Side-chain replacements in a minibinder against a carboxymuconolactone decarboxylase family protein

The target is a bacterial protein of the carboxymuconolactone decarboxylase family, or possibly one domain of it.

Target sequence: MGSAYKPFSEAELERGRAMFLRIFGPDYGAELCEQLDQNDFNRQLMTRIAPEVWDQEVVDLKTMILCAIGIVTAARHDVGYFVRAGIHHGITREEMEAVIMLAGLEAGFPSAGEARRRLDEAYAAHQIMLDRLESDP

Starting minibinder, 87 residues: GKDKFNPEFLGHQIRFAIEFLEDMIAELSLSSDPEDQALEGQVREALGDLRVFQASDLSDPEIQAQANEAMNYAAELYFDFRARMAQ

Co-folded model of the target and the binder:
């Protein structure tokens, strides 16, 4: 009780959504925004937390995505979201695998093996999305 | 979208929130301010709840609803934490 918590403004929601579409593309990014719209922590991540990092524009977006893939691999989190971002921005499978292997070398190869599996799953999911868009434009 | 709710995605977001709460505890535990100590207690309680939901069957709608309520509380705590650190 007594929280200083504030409702999300339309401007905050639109800014967060625009950022996700820029990073992940208009189709997958929109899907992620829908999934995030399930609770206030996720909305806060999209509108307030993530933009503090991703909107700095000090490092180009492709490089930031590759860094994110390496960090998430090392942390043994699900790398698939950033693999999807990489595909959208034209980062090759070989480039993303190289970063995963670097993370494996520096943080432990079991993390790279898990990330490789998630990479394969992300490519399959991306293809399913493309097939769906073609048959239900 | 076809399915508006994805239990695996919720699980990923719970893990993410847990890590945020752990970081908040690390910072709050350095303070002797009674209000920071009270917030730390609330964060520790929220963290315990999220760890339970992380281990739960998130395909169960009742668990999903409870987990999302715990995530809403985590959002309030994070907002309060940010307000205090901005002072």
């Amino acid at each position: 009780m007594g929280s200083a918590y504030k409702p999300f403004s339309e401007a905050e929601l639109e800014r967060g959504r625009a950022m996700f579409l820029r990073i992940f593309g208009p189709d997958y990014g929109a899907e992620l925004c829908e999934q995030l719209d399930q609770n206030d922590f996720n909305r806060q991540l999209m509108t307030r937390i993530a933009p503090e990092v991703w909107d700095q524009e000090v490092v180009d977006l492709k490089t930031m995505i590759l860094c994110a893939i390496g960090i998430v691999t090392a942390a043994r989190h699900d790398v698939g979201y950033f693999v999807r971002a990489g595909i959208h921005h034209g980062i090759t499978r070989e480039e993303m695998e190289a970063v995963i292997m670097l993370a494996g070398l520096e943080a432990g190869f079991p993390s790279a093996g898990e990330a490789r599996r998630r990479l394969d799953e992300a490519y399959a999911a991306h293809q399913i999305m493309l097939d769906r868009l073609e048959s239900d434009p | 979208g076809k399915d508006k709710f994805n239990p695996e995605f919720l699980g990923h977001q719970i893990r993410f929130a847990i890590e945020f709460l752990e970081d908040m505890i690390a910072e709050l535990s350095l303070s002797s301010d009674p209000e920071d100590q009270a917030l730390e207690g609330q964060v520790r309680e929220a963290l315990g709840d999220l760890r339970v939901f992380q281990a739960s069957d998130l395909s169960d709608p009742e668990i999903q609803a409870q987990a999302n309520e715990a995530m809403n509380y985590a959002a309030e705590l994070y907002f309060d934490f940010r307000a205090r650190m901005a002072q």

The site centers on a largely helical stretch of the target from Leu32 to Glu52, joined by Ser3, Ala4 and Tyr5 near the N-terminus and by His77 and Tyr81. The binder faces it with an opening loop and its first and third helices. All structures and binding outcomes here come from computation, and none has been measured. Each variant is made from, and compared with, the best design so far, called the template.

1. Problem: Would the binder bind better or worse after N6D and F9V? Solution: Far worse, by prediction. In the template, loop residue Asn6 makes a backbone hydrogen bond with target Gln35, and Phe9 in the first helix rests against target Gln35, Leu36 and Tyr81. The variant cannot be placed reliably on the target. Losing the aromatic ring is a plausible cause, but the replacements are not tested separately. Neither is kept.

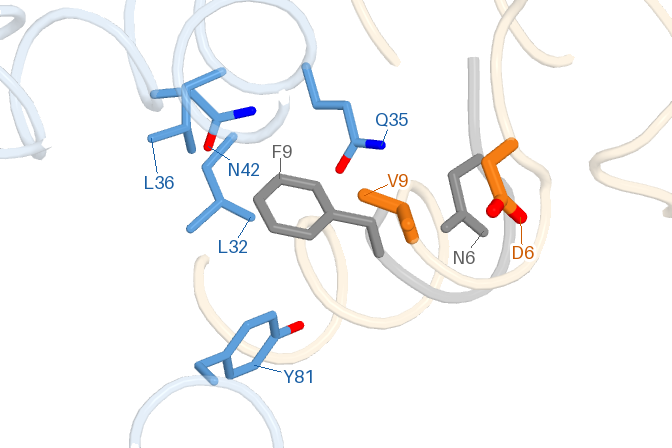
N6D and F9V, with old side chains in gray, new ones in orange, and target residues including Gln35, Leu36 and Tyr81 in blue. Dashes in these pictures mark polar contacts in a single prediction; some don't hold up in repeat predictions, and the text doesn't count them.

2. Problem: Is it true that Q13D and A17G would leave binding unaffected? Solution: No, predicted binding drops sharply. Gln13 and Ala17, in the binder's first helix, lie against target Asn42 and Phe41 respectively, and the variant has no dependable bound arrangement. A charge near hydrophobic surface could be costly, as could a helix-loosening glycine. The template stays.

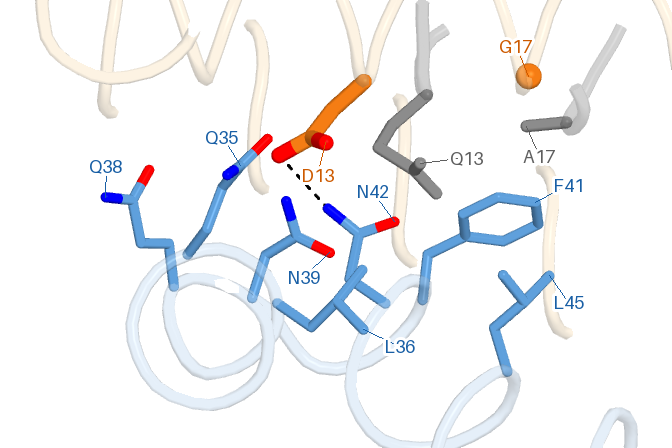
Q13D and A17G near target Leu36, Phe41, Asn42 and Leu45.

3. Problem: Is the G1K and Q13M variant going to bind the target worse? Solution: No, it is predicted to bind better. Binder position 1 has no lasting contact in either form. Where Gln13 meets target Asn42, Met13 also reaches Leu36, Phe41 and Leu45, suggesting that a flexible nonpolar chain suits this patch, although it is not tested alone. Binder Arg15 loses a hydrogen bond to the backbone of target Arg76. Both replacements enter the template.

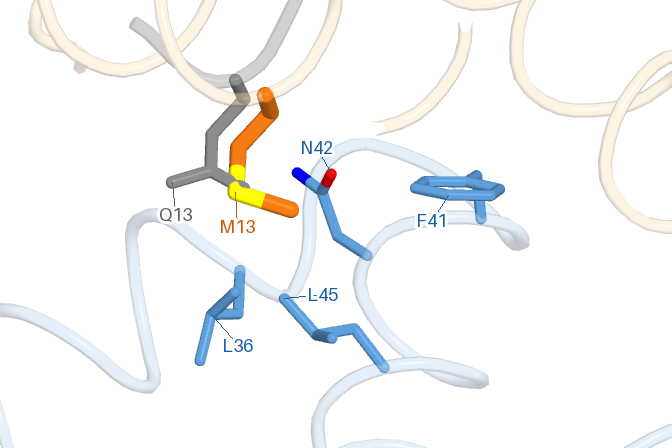
Q13M among target Leu36, Phe41, Asn42 and Leu45.

4. Problem: Would the binder bind better or worse after F5Q? Solution: Better, as modelled. Both side chains at this loop position lean on target Gln38, and glutamine may be the better match for that polar neighbor. Elsewhere, binder Asp80 gains contact and a hydrogen bond with target Ser3, while binder Glu8 loses a salt bridge with target Arg118, so the cause may not be local. F5Q is carried forward.

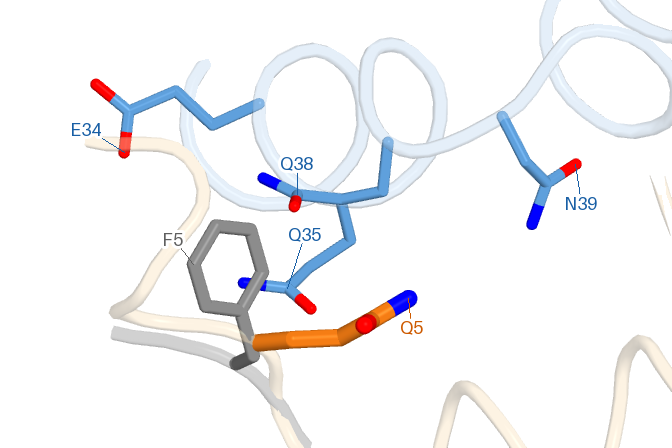
F5Q beside target Glu34, Gln35, Gln38 and Asn39.

5. Problem: Is it true that F79A and D80E would leave binding unaffected? Solution: Yes, predicted binding is essentially unaffected. In the binder's third helix, Phe79 contacts target Ala4 and Tyr5, whereas Ala79 retains only Tyr5. Glu80 gives up Asp80's hydrogen bond to target Ser3 and merely grazes Ala4. These lost contacts seem to matter little. The template is unchanged.

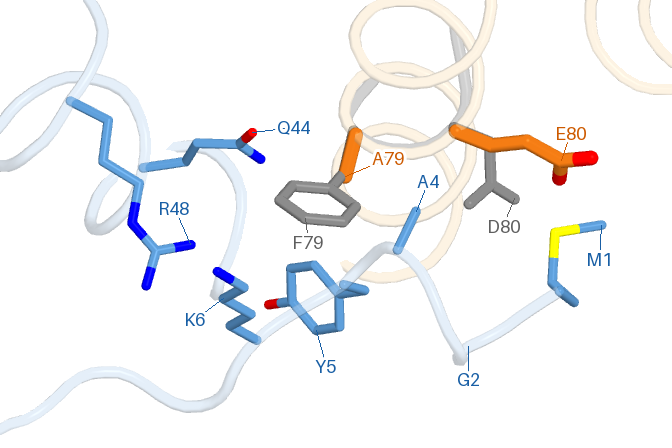
F79A and D80E near target Ala4, Tyr5 and Gln44.

6. Problem: Is the R15M and F20E variant going to bind worse? Solution: Yes, worse by prediction. In the first helix, Met15 still touches target His77 but lacks arginine's hydrogen bond to it. Phe20 spans target Phe41 and Ile49, while Glu20 reaches only Phe41, and binder Met13 also parts from target Leu36. The missing bond or a carboxylate on hydrophobic surface could be responsible. Both replacements are dropped.

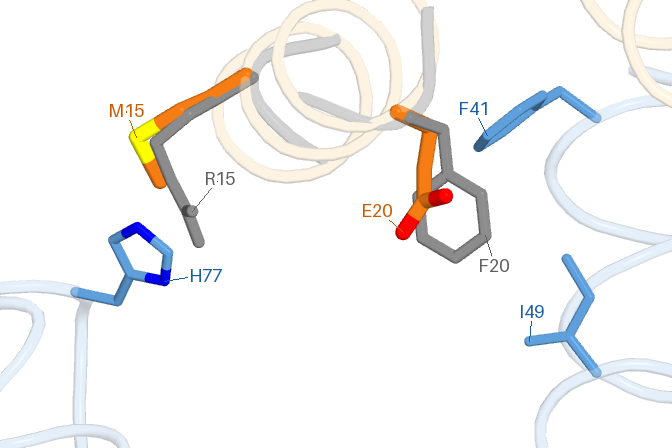
R15M and F20E with target Phe41, Ile49 and His77.

7. Problem: Would the binder bind better or worse after A74V and F79A? Solution: Better, the prediction says. Ala74 in the third helix has no consistent partner, but the larger Val74 reaches target Phe41. Ala79 here touches target Ala4 and Tyr5, as Phe79 does. Since F79A brings no gain alongside D80E in variant 5, valine's added hydrophobic contact is the likelier cause. Both replacements join the template.

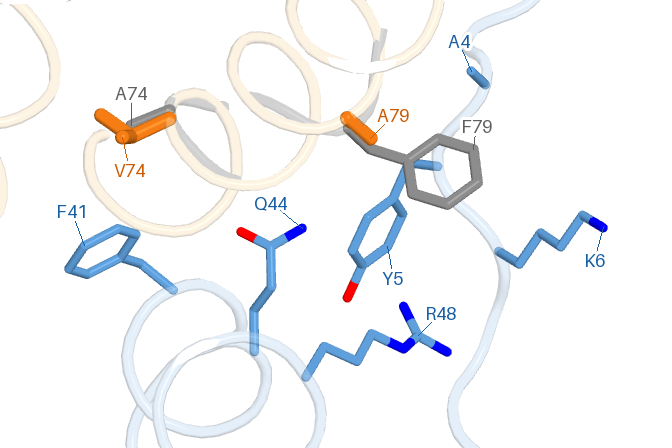
A74V and F79A with target Ala4, Tyr5 and Phe41.

8. Problem: Is it true that A17L would leave binding unaffected? Solution: No, binding is expected to drop. Leucine contacts target Phe41 from the first helix just as alanine does, but binder Arg15 loses its hydrogen bond to target His77. The space beside Phe41 may be too tight to take leucine without shifting the helix. The template keeps Ala17.

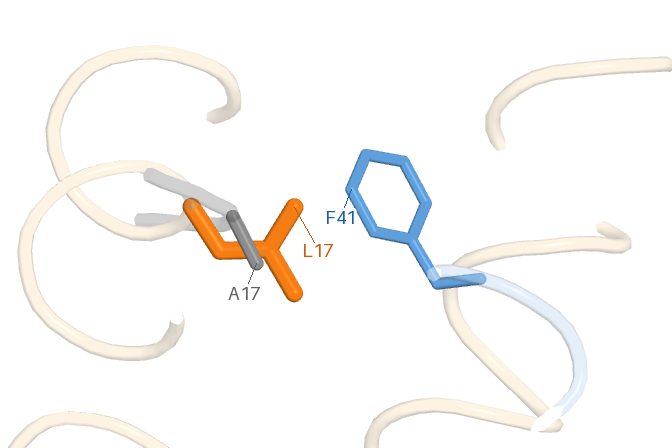
A17L next to target Phe41.

9. Problem: Is the K1I and A75L variant going to bind worse? Solution: Yes, far worse in the prediction. Binder position 1 still has no regular partner. Ala75, in the third helix, nestles among target Tyr5, Asp40 and Phe41 and makes a backbone hydrogen bond with Gln44. Leu75 touches Tyr5, Asp40 and Gln44 but loses that bond and Phe41. Binder Tyr78 also leaves target Ile49, and binder Asp80 leaves target Ser3, as though the added bulk wedges the helix away. Neither replacement is kept.

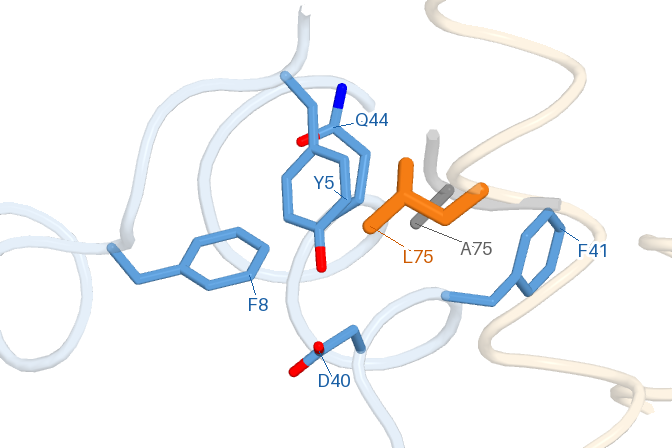
A75L among target Tyr5, Asp40, Phe41 and Gln44.

10. Problem: Would the binder bind better or worse after A75L and Y78R? Solution: Worse, as computed. Leu75 again loses target Phe41 and the backbone bond with Gln44. Binder Tyr78 rests on target Ile49, whereas Arg78 only brushes Ile49 and Gln44. Binder Ala79 and Asp80 lose contacts with the target's N-terminal loop, though binder Asn72 gains a hydrogen bond to the Phe41 backbone. Crowding at position 75 would fit both leucine variants. The template stays.

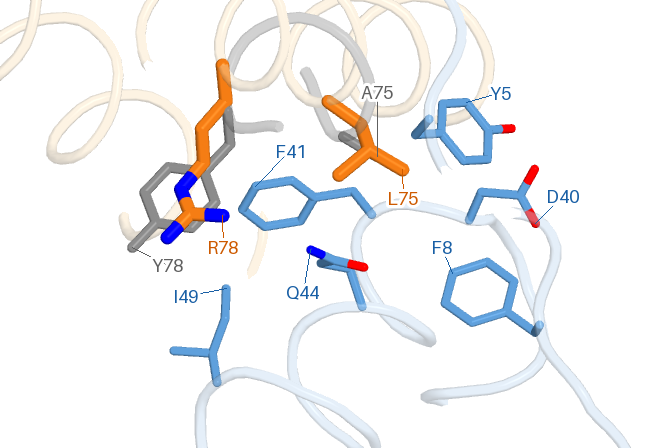
A75L and Y78R with target Tyr5, Phe41, Gln44 and Ile49.

11. Problem: Is it true that A17S and E76R would leave binding unaffected? Solution: Yes, modelled binding is much the same. Ser17, nearly as small as alanine, stays against target Phe41. Arg76 in the third helix keeps glutamate's contact with target Tyr5 and adds a salt bridge to Asp40. Binder Met13, Phe16 and Met71 lose touch with Phe41 while Tyr78 gains it, and binder Asn68 reaches target Gln38. Gains and losses may cancel, and neither replacement is adopted.

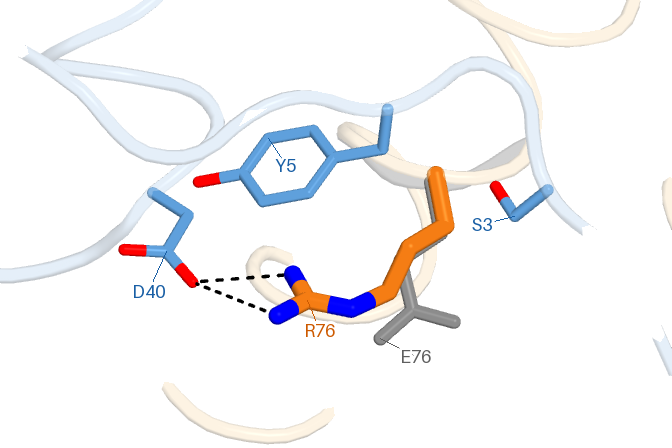
E76R with target Ser3, Tyr5 and Asp40.

12. Problem: Is the N6L and E19D variant going to bind worse? Solution: No, about equally by prediction. Leu6 preserves the loop's contact and backbone hydrogen bond with target Gln35, neither of which seems to need asparagine. In the first helix, the shorter Asp19 loses Glu19's hydrogen bond to target His77, at little apparent cost. The template is retained.

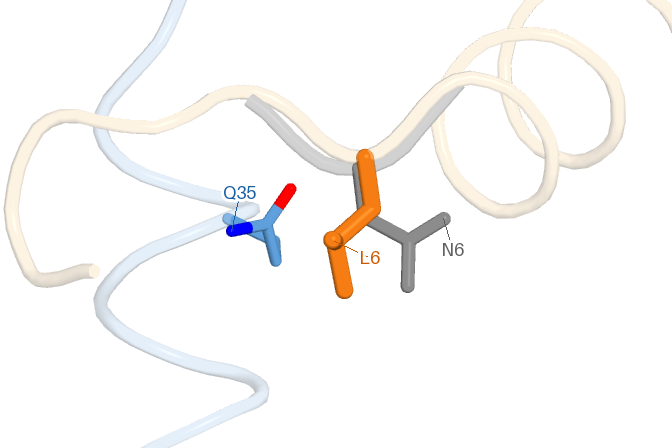
N6L beside target Gln35.

13. Problem: Would the binder bind better or worse after E76L? Solution: Neither, predicted binding is similar. Leucine lies against target Tyr5 as glutamate does, and binder Tyr78 picks up target Gln44. The negative charge at position 76 appears dispensable, but E76L offers no clear advantage and is not kept.

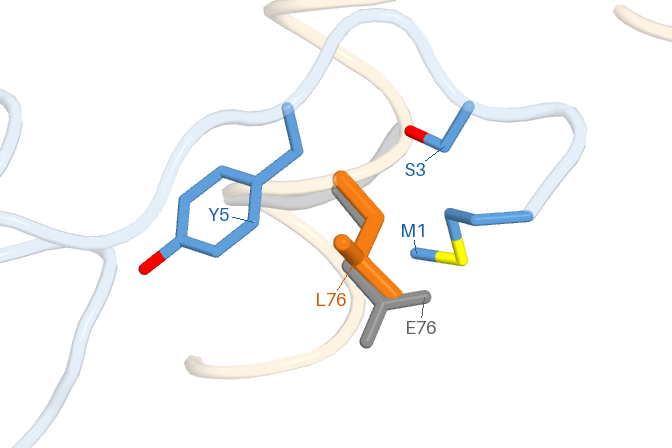
E76L near target Met1, Ser3 and Tyr5.

14. Problem: Is it true that F16W and N72H would leave binding unaffected? Solution: No, computed binding drops. Phe16 in the first helix touches target Phe41 and Leu45, while the larger Trp16 keeps Leu45 and trades Phe41 for Tyr81. In the third helix, Asn72 hydrogen-bonds to the backbone of target Asp40, and His72 bonds to that residue without the backbone link. Binder His12 gains target Asp78. Either altered fit could explain the drop, and the template stands.

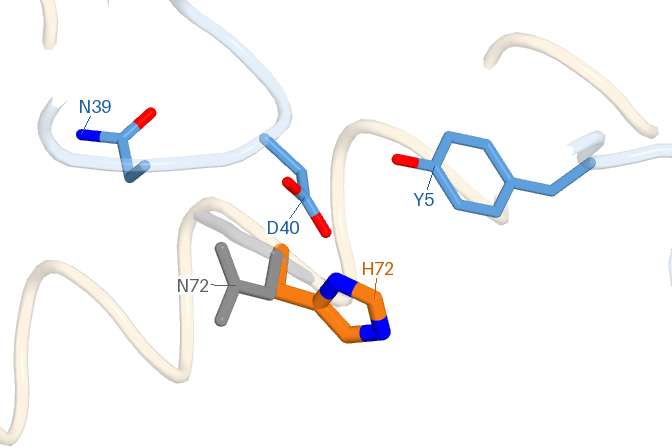
N72H with target Tyr5, Asn39 and Asp40.

15. Problem: Is the R15H and E76V variant going to bind worse? Solution: No, it is expected to bind about equally. His15 only skims target His77, losing arginine's hydrogen bond. Val76 maintains the contact with target Tyr5, and binder Tyr78 gains target Gln44. The His77 bond thus looks expendable, which points toward F20E as the trouble in variant 6. The template is unchanged.

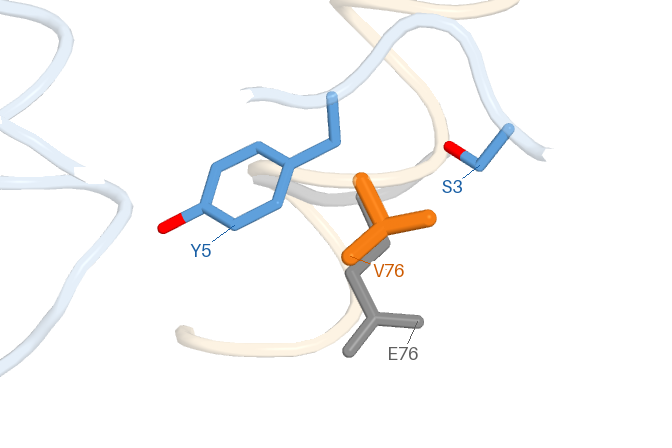
E76V beside target Ser3 and Tyr5.

16. Problem: Would the binder bind better or worse after E76Y and A83S? Solution: Neither, it is modelled as similar. Tyr76 extends the contact with target Tyr5 to Ser3. Near the end of the third helix, alanine and serine at position 83 both scarcely reach target Ala4. More contact with this terminal loop seems to add little, and neither replacement is kept.

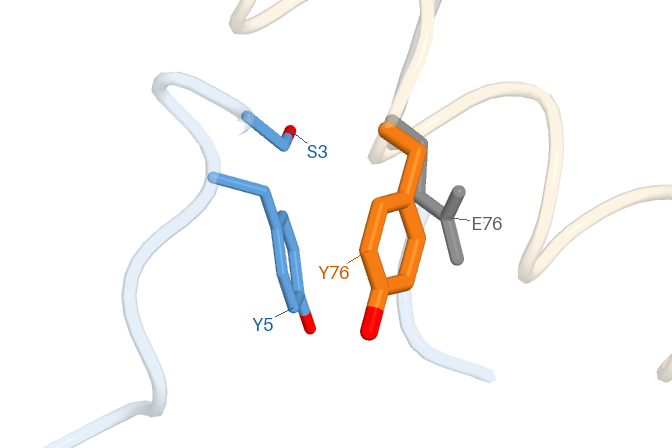
E76Y with target Ser3 and Tyr5.

17. Problem: Is it true that E76Q would leave binding unaffected? Solution: Yes, essentially so in the prediction. Glutamine removes the charge while preserving glutamate's shape and its contact with target Tyr5, again suggesting a tolerant position. The template keeps Glu76.

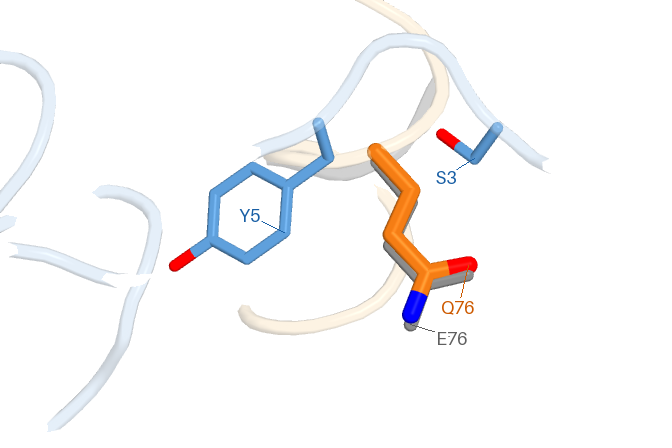
E76Q next to target Ser3 and Tyr5.

18. Problem: Is the K2F and N68Q variant going to bind worse? Solution: Yes, predicted binding is weaker. In the opening loop, Phe2 loses Lys2's faint contact with target Gln38. In the third helix, Gln68 keeps asparagine's contact and hydrogen bond with target Asn39 and adds Gln38, but binder Ala75 loses its backbone bond with target Gln44. The longer chain may nudge the helix, though the contacts do not settle the cause. Both replacements are dropped.

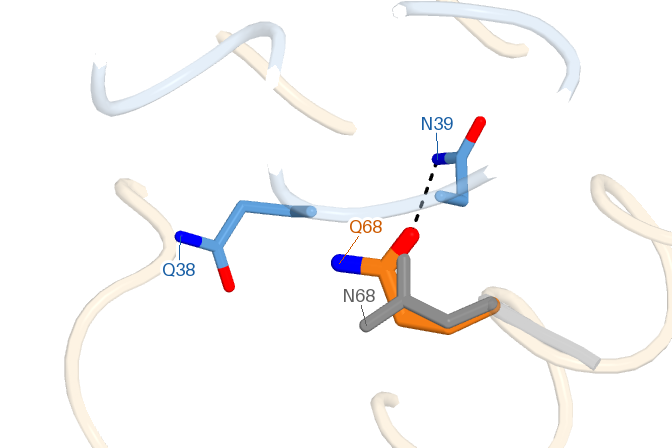
N68Q with target Gln38 and Asn39.

The best design overall is variant 7, which carries G1K, F5Q, Q13M, A74V and F79A. It is predicted to bind far better than the start, with a confidently modelled interface.

Final sequence: KKDKQNPEFLGHMIRFAIEFLEDMIAELSLSSDPEDQALEGQVREALGDLRVFQASDLSDPEIQAQANEAMNYVAELYADFRARMAQ

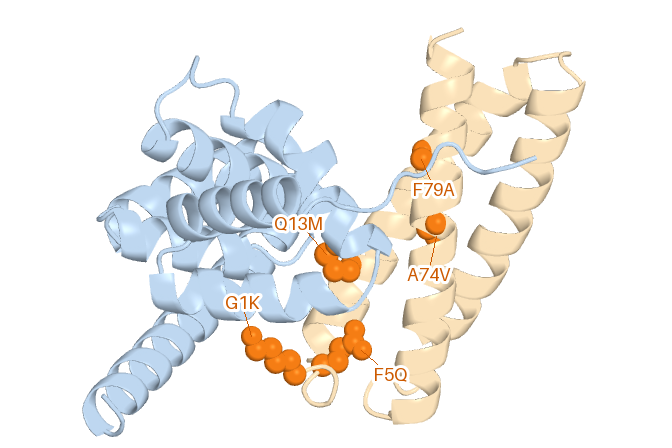
The final complex, with the target in pale blue, the binder in pale orange and the side chains that differ from the start as orange spheres.

The predictions favor a binder that surrounds target Phe41 and nearby Leu45 and Ile49 with nonpolar side chains: Met13, Phe16 and Phe20 from the first helix, and Met71, Val74 and Tyr78 from the third. Binder Phe9 covers a further patch at target Leu32, Leu36 and Tyr81. Size appears to matter, with room for valine at binder position 74 but a preference for small residues at 17 and 75. Among polar contacts, the predictions favor binder Gln5 beside target Gln38, and keeping binder Asn68 and Asn72 against target Asn39 and Asp40. Binder position 76 accepts varied chemistry, and 79 needs no aromatic ring.

The changes to avoid are leucine at binder position 17 and, very likely, at 75. On weaker evidence from paired replacements, the predictions also disfavor acidic residues at 13 and 20, loss of the ring at 9, glycine at 17, and larger side chains at 16, 68 and 72.